Scientist: The target is the lipopolysaccharide export system protein LptC from Candidatus Nitrosacidococcus, possibly just one domain: MDNFISTEIDEQGLPHHTLSGPRMVHYSENDVIDVTTPYIVFYQKDISPKWSAISERGLTKGNSDRIFLIGKVVIHQLDENGIEMDDMTIFTRNVRIELEKKYAETSQPTTMLSPSGRTDSVGARLYFNEDRVELISQVKGDYVSTGKP

The starting nanobody, numbered sequentially, is: QVQLVESGGGLVQAGGSLRLSCAASRRTSSIKSMAWFRQAPGKEREFVAKILDIGDATTYGDSVKGRFTISRDKGKNTVYLQMDSLKPEDTAVYYCAAGLSRANYLPPKYFTYWGQGTQVTVSS

This is the structural model for those sequences.
Amino acid sequence: MDNFISTEIDEQGLPHHTLSGPRMVHYSENDVIDVTTPYIVFYQKDISPKWSAISERGLTKGNSDRIFLIGKVVIHQLDENGIEMDDMTIFTRNVRIELEKKYAETSQPTTMLSPSGRTDSVGARLYFNEDRVELISQVKGDYVSTGKP
Amino acid sequence: QVQLVESGGGLVQAGGSLRLSCAASRRTSSIKSMAWFRQAPGKEREFVAKILDIGDATTYGDSVKGRFTISRDKGKNTVYLQMDSLKPEDTAVYYCAAGLSRANYLPPKYFTYWGQGTQVTVSS
């Protein structure tokens, strides 16, 4: 399937999340779904911002709530126009997404960029409904000076 | 502002090949995708190909799939369109475009920066 968009609707009939990409292949023998550069958007009803996640490859199974984002993973907050915000960005690898919960986790080295600076860790948990990121271990921060010309 | 400059257009016989280049005036992390569009006289701009900044993911229009290849250099400051097995129907002005989102958006309105275009003419 090429240039696909899959939209999941919540119990109130509003978008819960979307999954899109240039290509998806479903292997009926083992019920594996292989997605090229999956792009996931998590919606919030009354609160901006929304969140996006993209990876090099995605694997899931039919009717599974879980998708594995494989390789390089980039996660952004989105502005009101759906544009990825560079100053609210997480770089990592190999992320497990639980779609219904709007939750992500990884055990891999992670870099978080925020308006206050850069933070690195090993491992992260992301709670998209709460706009919350937990950095698990080896946490090191580097602040951006507000007086920079 | 990012300026996009296309090159490599020209006249070629049907069945031939051309390689288009698009150089951005500067590399910026805000650019998430690069694309080619084309416009023949009297027609609307048509999506040709797109490449993302992650995974080198590519998308092609149906009329060029299998014949055209989009790619980028290691610096990701230049994108290329290799056009093989050219047909007279491929005659158009080709435009380079850059987008600020990794979503799989194809219509021209989702692209922020545009080049001036380069003419490709394919003769019978």

Colleague: All structures and outcomes here are computed predictions, unchecked by experiment.

Scientist: Round one is S29T/S101L/R102Q. The binder's serines only graze the target, while its Arg102 meets target Tyr39 and Ile54, hydrogen-bonds to His76 and salt-bridges Glu84. How does predicted binding shift, if at all?

Colleague: Sharply downward, with no reliable pose. Losing the salt bridge may matter, but the mutations can't be separated.

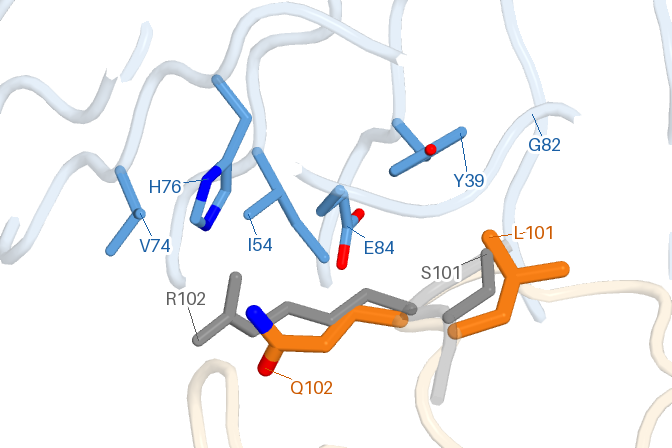
R102Q/S101L overlaid on the earlier pose near target Tyr39, His76 and Glu84, with old side chains gray, new ones orange and target residues blue. In every panel, a dashed line is a polar contact in that particular model; only those that persist from model to model count as bonds in the text.

Scientist: Rate L52G/I54V/N104L: helps, hurts or neutral? Leu52 brushes target Thr37, binder Ile54 contacts target Ile54, Ser55 and Lys72, and Asn104 hydrogen-bonds to target Asn3.

Colleague: It's predicted to hurt, leaving the pose uncertain. Two side chains shrink and leucine can't make asparagine's hydrogen bond; any could contribute.

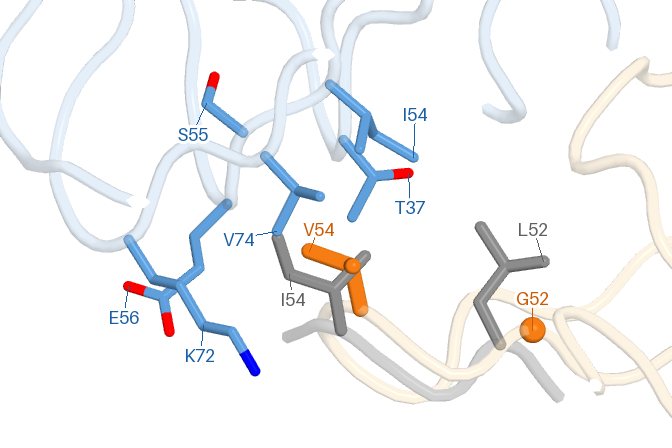
I54V/L52G near target Thr37, Ile54 and Lys72.

Scientist: Ser101 in CDR3 skims target Tyr39, Gly82 and Glu84. Does S101A hold on more tightly?

Colleague: Seemingly not; its predicted grip loosens greatly, with no dependable pose. Only a hydroxyl is removed, so perhaps that group supports the loop or a polar contact.

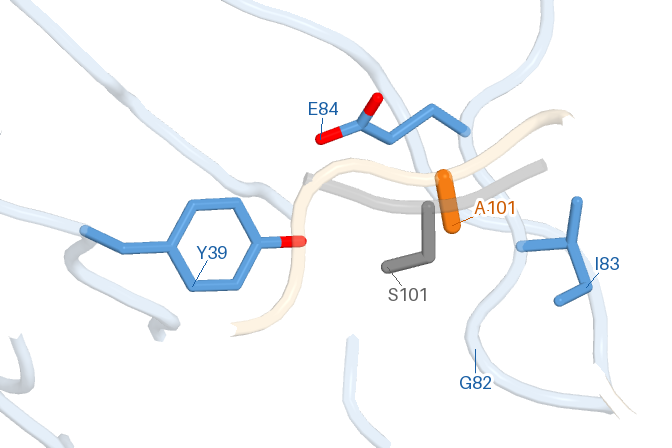
S101A beside target Tyr39, Gly82 and Glu84.

Scientist: Does S101N/R102W/A103R make the binder stickier? All three original residues lie by target Tyr39.

Colleague: No, less sticky in the prediction, and its placement is unclear. Three larger side chains may crowd this patch.

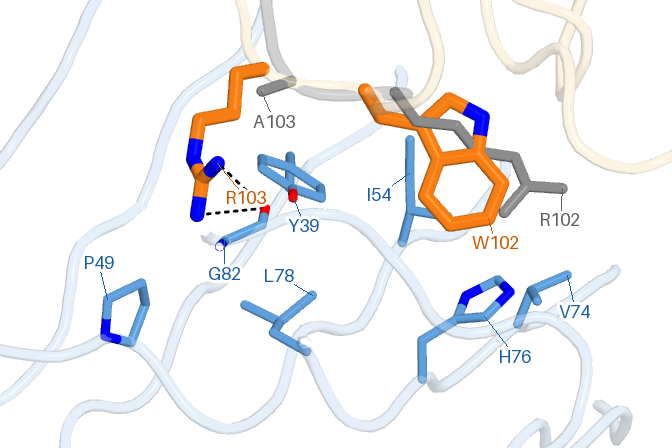
R102W/A103R near target Tyr39, Ile54 and His76.

Scientist: How would binding shift with I54Y/Y105F? Binder Ile54, in CDR2, rests on the target's strands; Tyr105 has no lasting contact.

Colleague: It's predicted to weaken greatly. Without a trustworthy pose, contacts can't explain why.

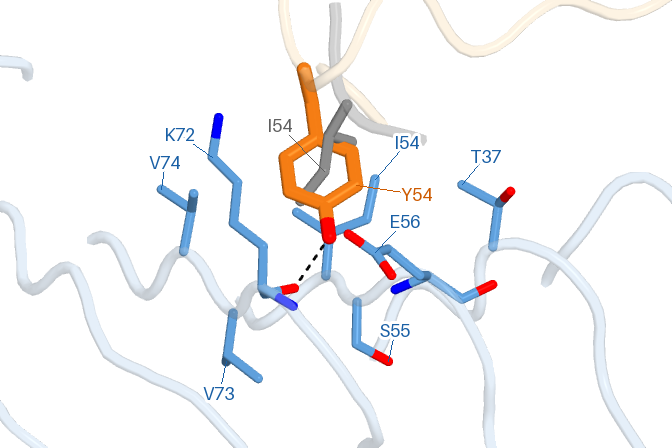
I54Y near target Ser55, Glu56 and Lys72.

Scientist: Does I54Y/R102Y/Y105F, which also replaces the arginine paired with target Glu84, reduce binding?

Colleague: No, predicted binding holds, though the parent sequence stays. Tyr54 hydrogen-bonds to the backbone of target Glu56 and Lys72, Phe105 reaches target Ile5, and Tyr102 lies against target Tyr39, Ile54 and Glu84. Only R102Y differs from the previous round, so it seems to offset that loss, even without a salt bridge.

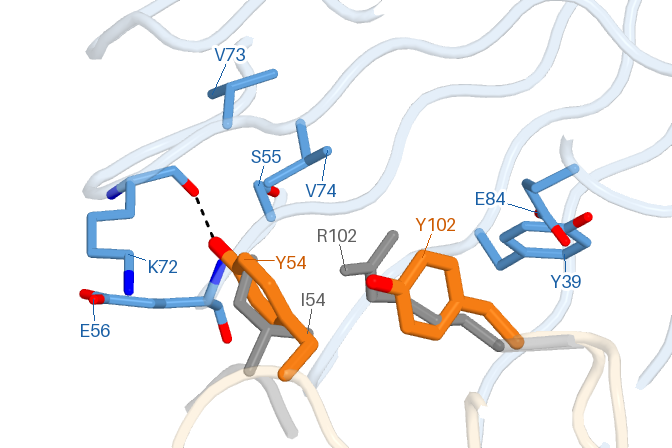
I54Y/R102Y among target Tyr39, Glu56, Lys72 and Glu84.

Scientist: S30Y/T59A/R102Q changes that arginine, plus Ser30, which grazes target Asp86, and Thr59, which grazes target Asn3 and Pro22. Which way does binding move?

Colleague: Steeply downward in the prediction, with the pose unresolved. Glutamine may cover the Tyr39 patch less well than arginine or tyrosine, though it's never tried alone.

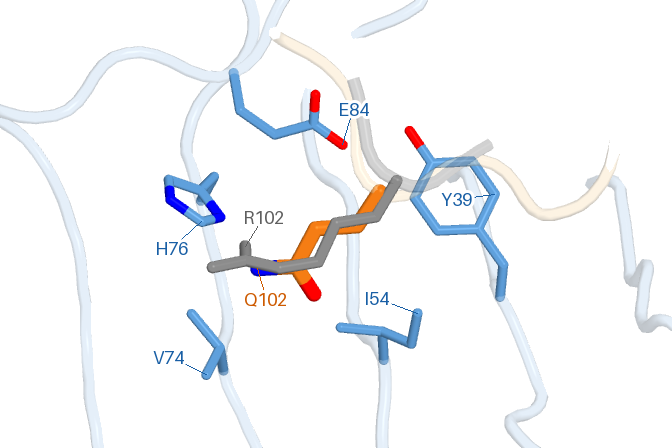
R102Q near target Tyr39, His76 and Glu84.

Scientist: Ala57 touches target Thr37, and Leu100 touches target Ile83. How do you rate A57T/L100V?

Colleague: It's predicted to help, and becomes the parent sequence. Both contacts persist, and binder Thr58 gains a backbone hydrogen bond to target Arg23. The beta-branched side chains may steady their loops, but neither earns separate credit.

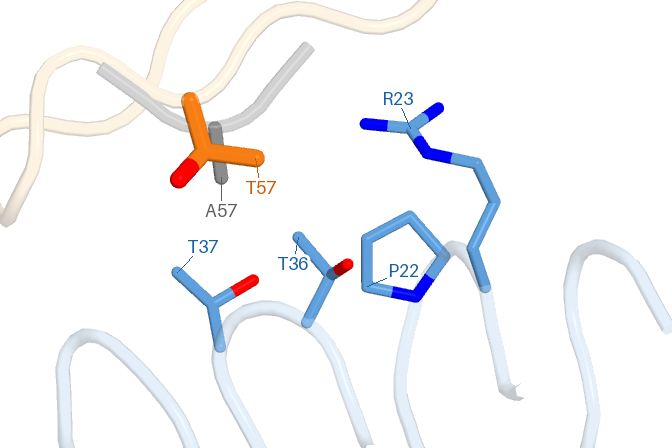
A57T near target Arg23 and Thr37.

Scientist: Does S30Y/G55K/T58E grip more tightly? Ser30 and Gly55 lightly brush target Asp86 and Glu56, and Thr58 makes that new bond.

Colleague: Seemingly not; the modelled grip is far looser, with no settled pose. Placing opposite charges near target Glu56 and Arg23 apparently isn't enough.

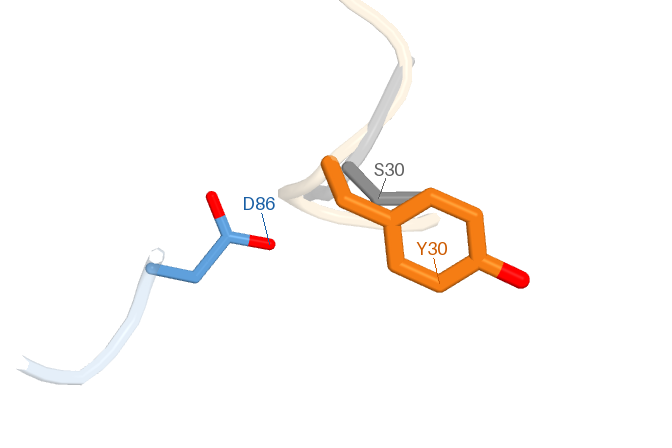
S30Y overlaid on the earlier pose beside target Asp86.

Scientist: Is S30A/G55K/N104G stickier? Besides those two light contacts, it changes Asn104, now hydrogen-bonded to target Asn3 and the Gly21 backbone.

Colleague: No, it's predicted to be far less sticky, and can't be placed reliably. Glycine forfeits asparagine's side-chain bonding, though G55K, shared with the previous round, is also suspect.

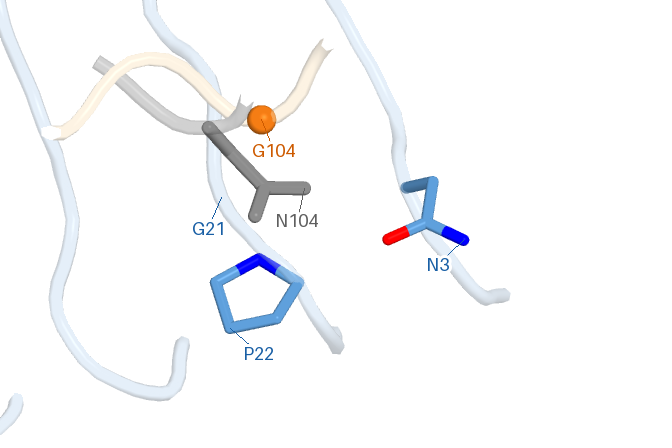
N104G overlaid on the earlier pose near target Asn3, Gly21 and Pro22.

Scientist: What would Y105F alone do, given that Tyr105 lacks a stable target contact?

Colleague: It would likely weaken binding. Phe105 reaches target Ile5 and Ser20, but the bonds to target Arg23 and Gly21 disappear, and binder Lys65 approaches the like-charged Arg23. The binder may shift unfavorably to make the new contact.

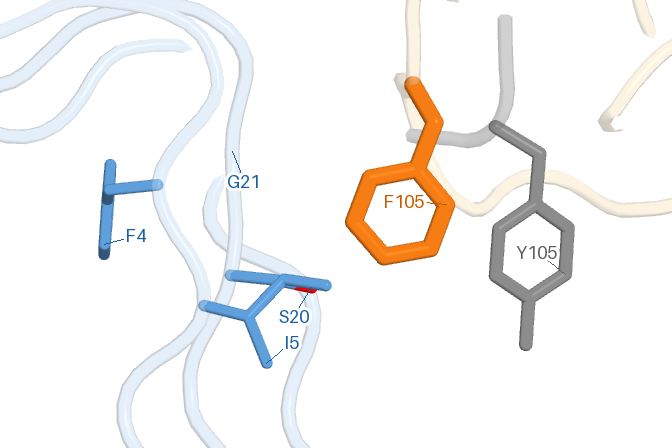
Y105F near target Ile5 and Ser20.

Scientist: Binder Ile54 now contacts target Ile54, Ser55, Glu56 and Lys72. Does I54Y alone reduce binding?

Colleague: Yes, greatly, the prediction says. Tyrosine hydrogen-bonds to the target's Glu56 and Lys72 backbone, but Thr58 loses target Arg23, and Arg102 loses target Val74 and its backbone bond to Glu84. Local gains seem to cost contacts elsewhere.

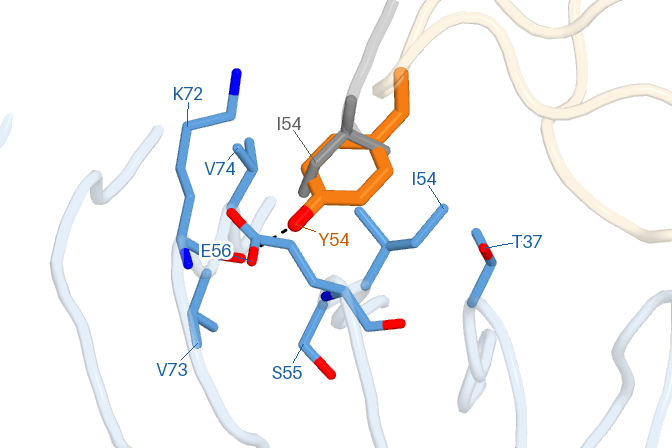
I54Y against target Ser55, Glu56 and Lys72.

Scientist: How does binding shift with I54H/R102Y? It changes that isoleucine and the arginine bonded to target His76 and Glu84.

Colleague: Far downward, as modelled. His54 bonds to the target's Lys72 backbone and Tyr102 meets target Tyr39 and Ile54, but the bonds to target His76, Glu84 and Arg23 vanish. Tyr102 is apparently no universal remedy.

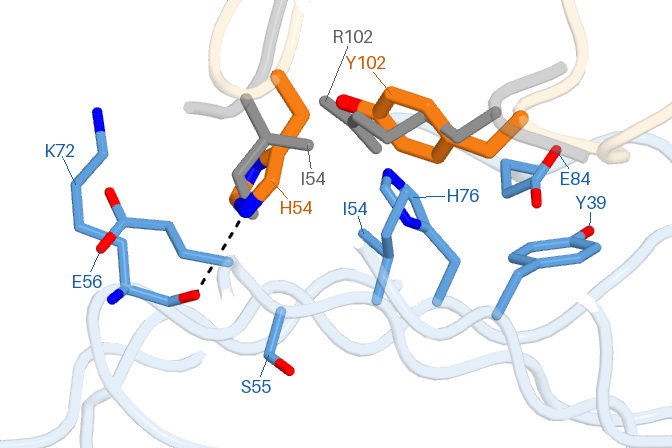
I54H/R102Y near target Tyr39, Lys72 and His76.

Scientist: Rate T57L/V100Y/N104Y. The old residues meet target Thr37, Ile83 and the Asn3/Gly21 patch, respectively.

Colleague: It's predicted to hurt badly, with no credible pose. These sites may lack room for larger side chains.

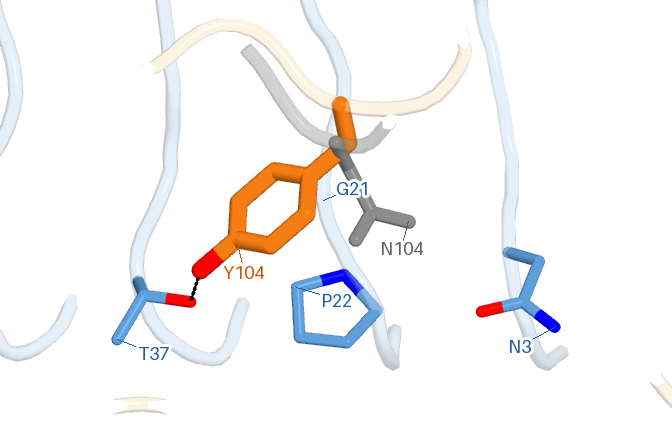
N104Y near target Asn3, Gly21 and Pro22.

Scientist: Does S29F/G55F/R102Y hold on more tightly? Ser29 and Gly55 skim target Asp86 and Glu56, while Arg102 occupies the Tyr39 patch.

Colleague: Seemingly yes; predicted binding improves, making this the parent sequence. Phe55 covers target Ile54, Ser55, Glu56 and Lys72, while binder Ile54 trades Ser55 and Lys72 for Val74. Tyr102 meets target Tyr39, Ile54 and Glu84; Phe29 has no persistent contact. Phe55 plausibly fills space glycine left empty, though its effect isn't isolated.

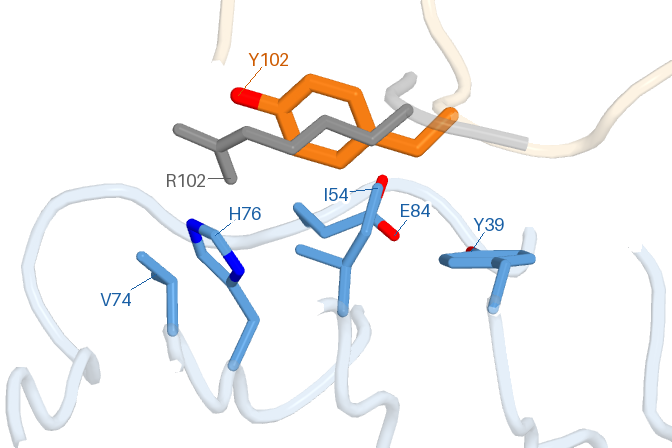
R102Y beside target Tyr39, Ile54 and Glu84.

Scientist: With binder Ile54 now against target Ile54 and Val74, does I54Y make it stickier?

Colleague: Yes, stickier by prediction, and it's kept. Tyr54 contacts target Lys72, Val74 and Phe91, with a backbone hydrogen bond to Lys72. Phe29 and Ser30 engage target Asp86, although Tyr102 loses some contact with Glu84. The same mutation hurt earlier; perhaps Phe55 now occupies that earlier spot, steering tyrosine toward Phe91.

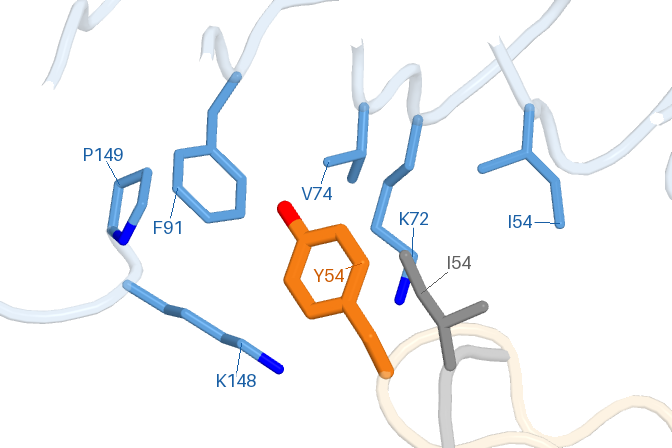
I54Y near target Lys72, Val74 and Phe91.

Scientist: Which design is best overall?

Colleague: This one, carrying S29F/I54Y/G55F/A57T/L100V/R102Y, is predicted to bind far better than the start: QVQLVESGGGLVQAGGSLRLSCAASRRTFSIKSMAWFRQAPGKEREFVAKILDYFDTTTYGDSVKGRFTISRDKGKNTVYLQMDSLKPEDTAVYYCAAGVSYANYLPPKYFTYWGQGTQVTVSS

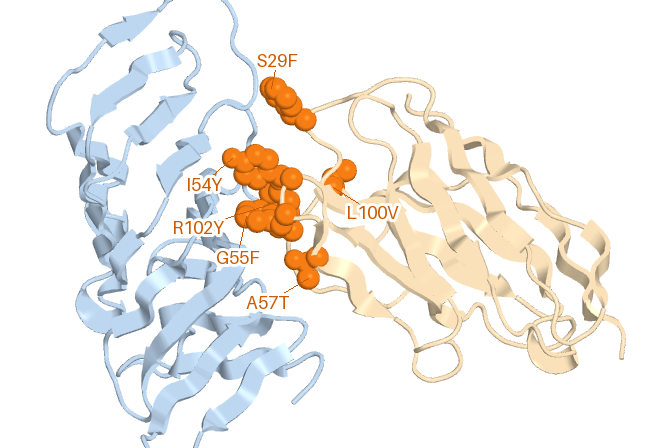
The final complex, target pale blue and binder pale orange, with changed side chains as orange spheres.

Scientist: So what does this target want?

Colleague: The predictions favor aromatic rings across its strands: binder Tyr54 and Phe55 over target Ile54, Lys72, Val74 and Phe91, and binder Tyr102 by target Tyr39 and His76. They also favor compact side chains at binder positions 57 and 100, against target Thr37 and Ile83.

Polar contacts complete the modelled interface. Binder Ser101 hydrogen-bonds to target Glu84, and Asn104 to target Asn3 and Gly21, while binder Lys32 and Asp53 form salt bridges with target Asp86 and Lys148.

The predictions argue against removing the hydroxyl from binder Ser101 or Tyr105, or introducing Tyr54 without its supporting mutations. Gln102, Lys55 and replacements for Asn104 also look unfavorable, though they appear only in combinations.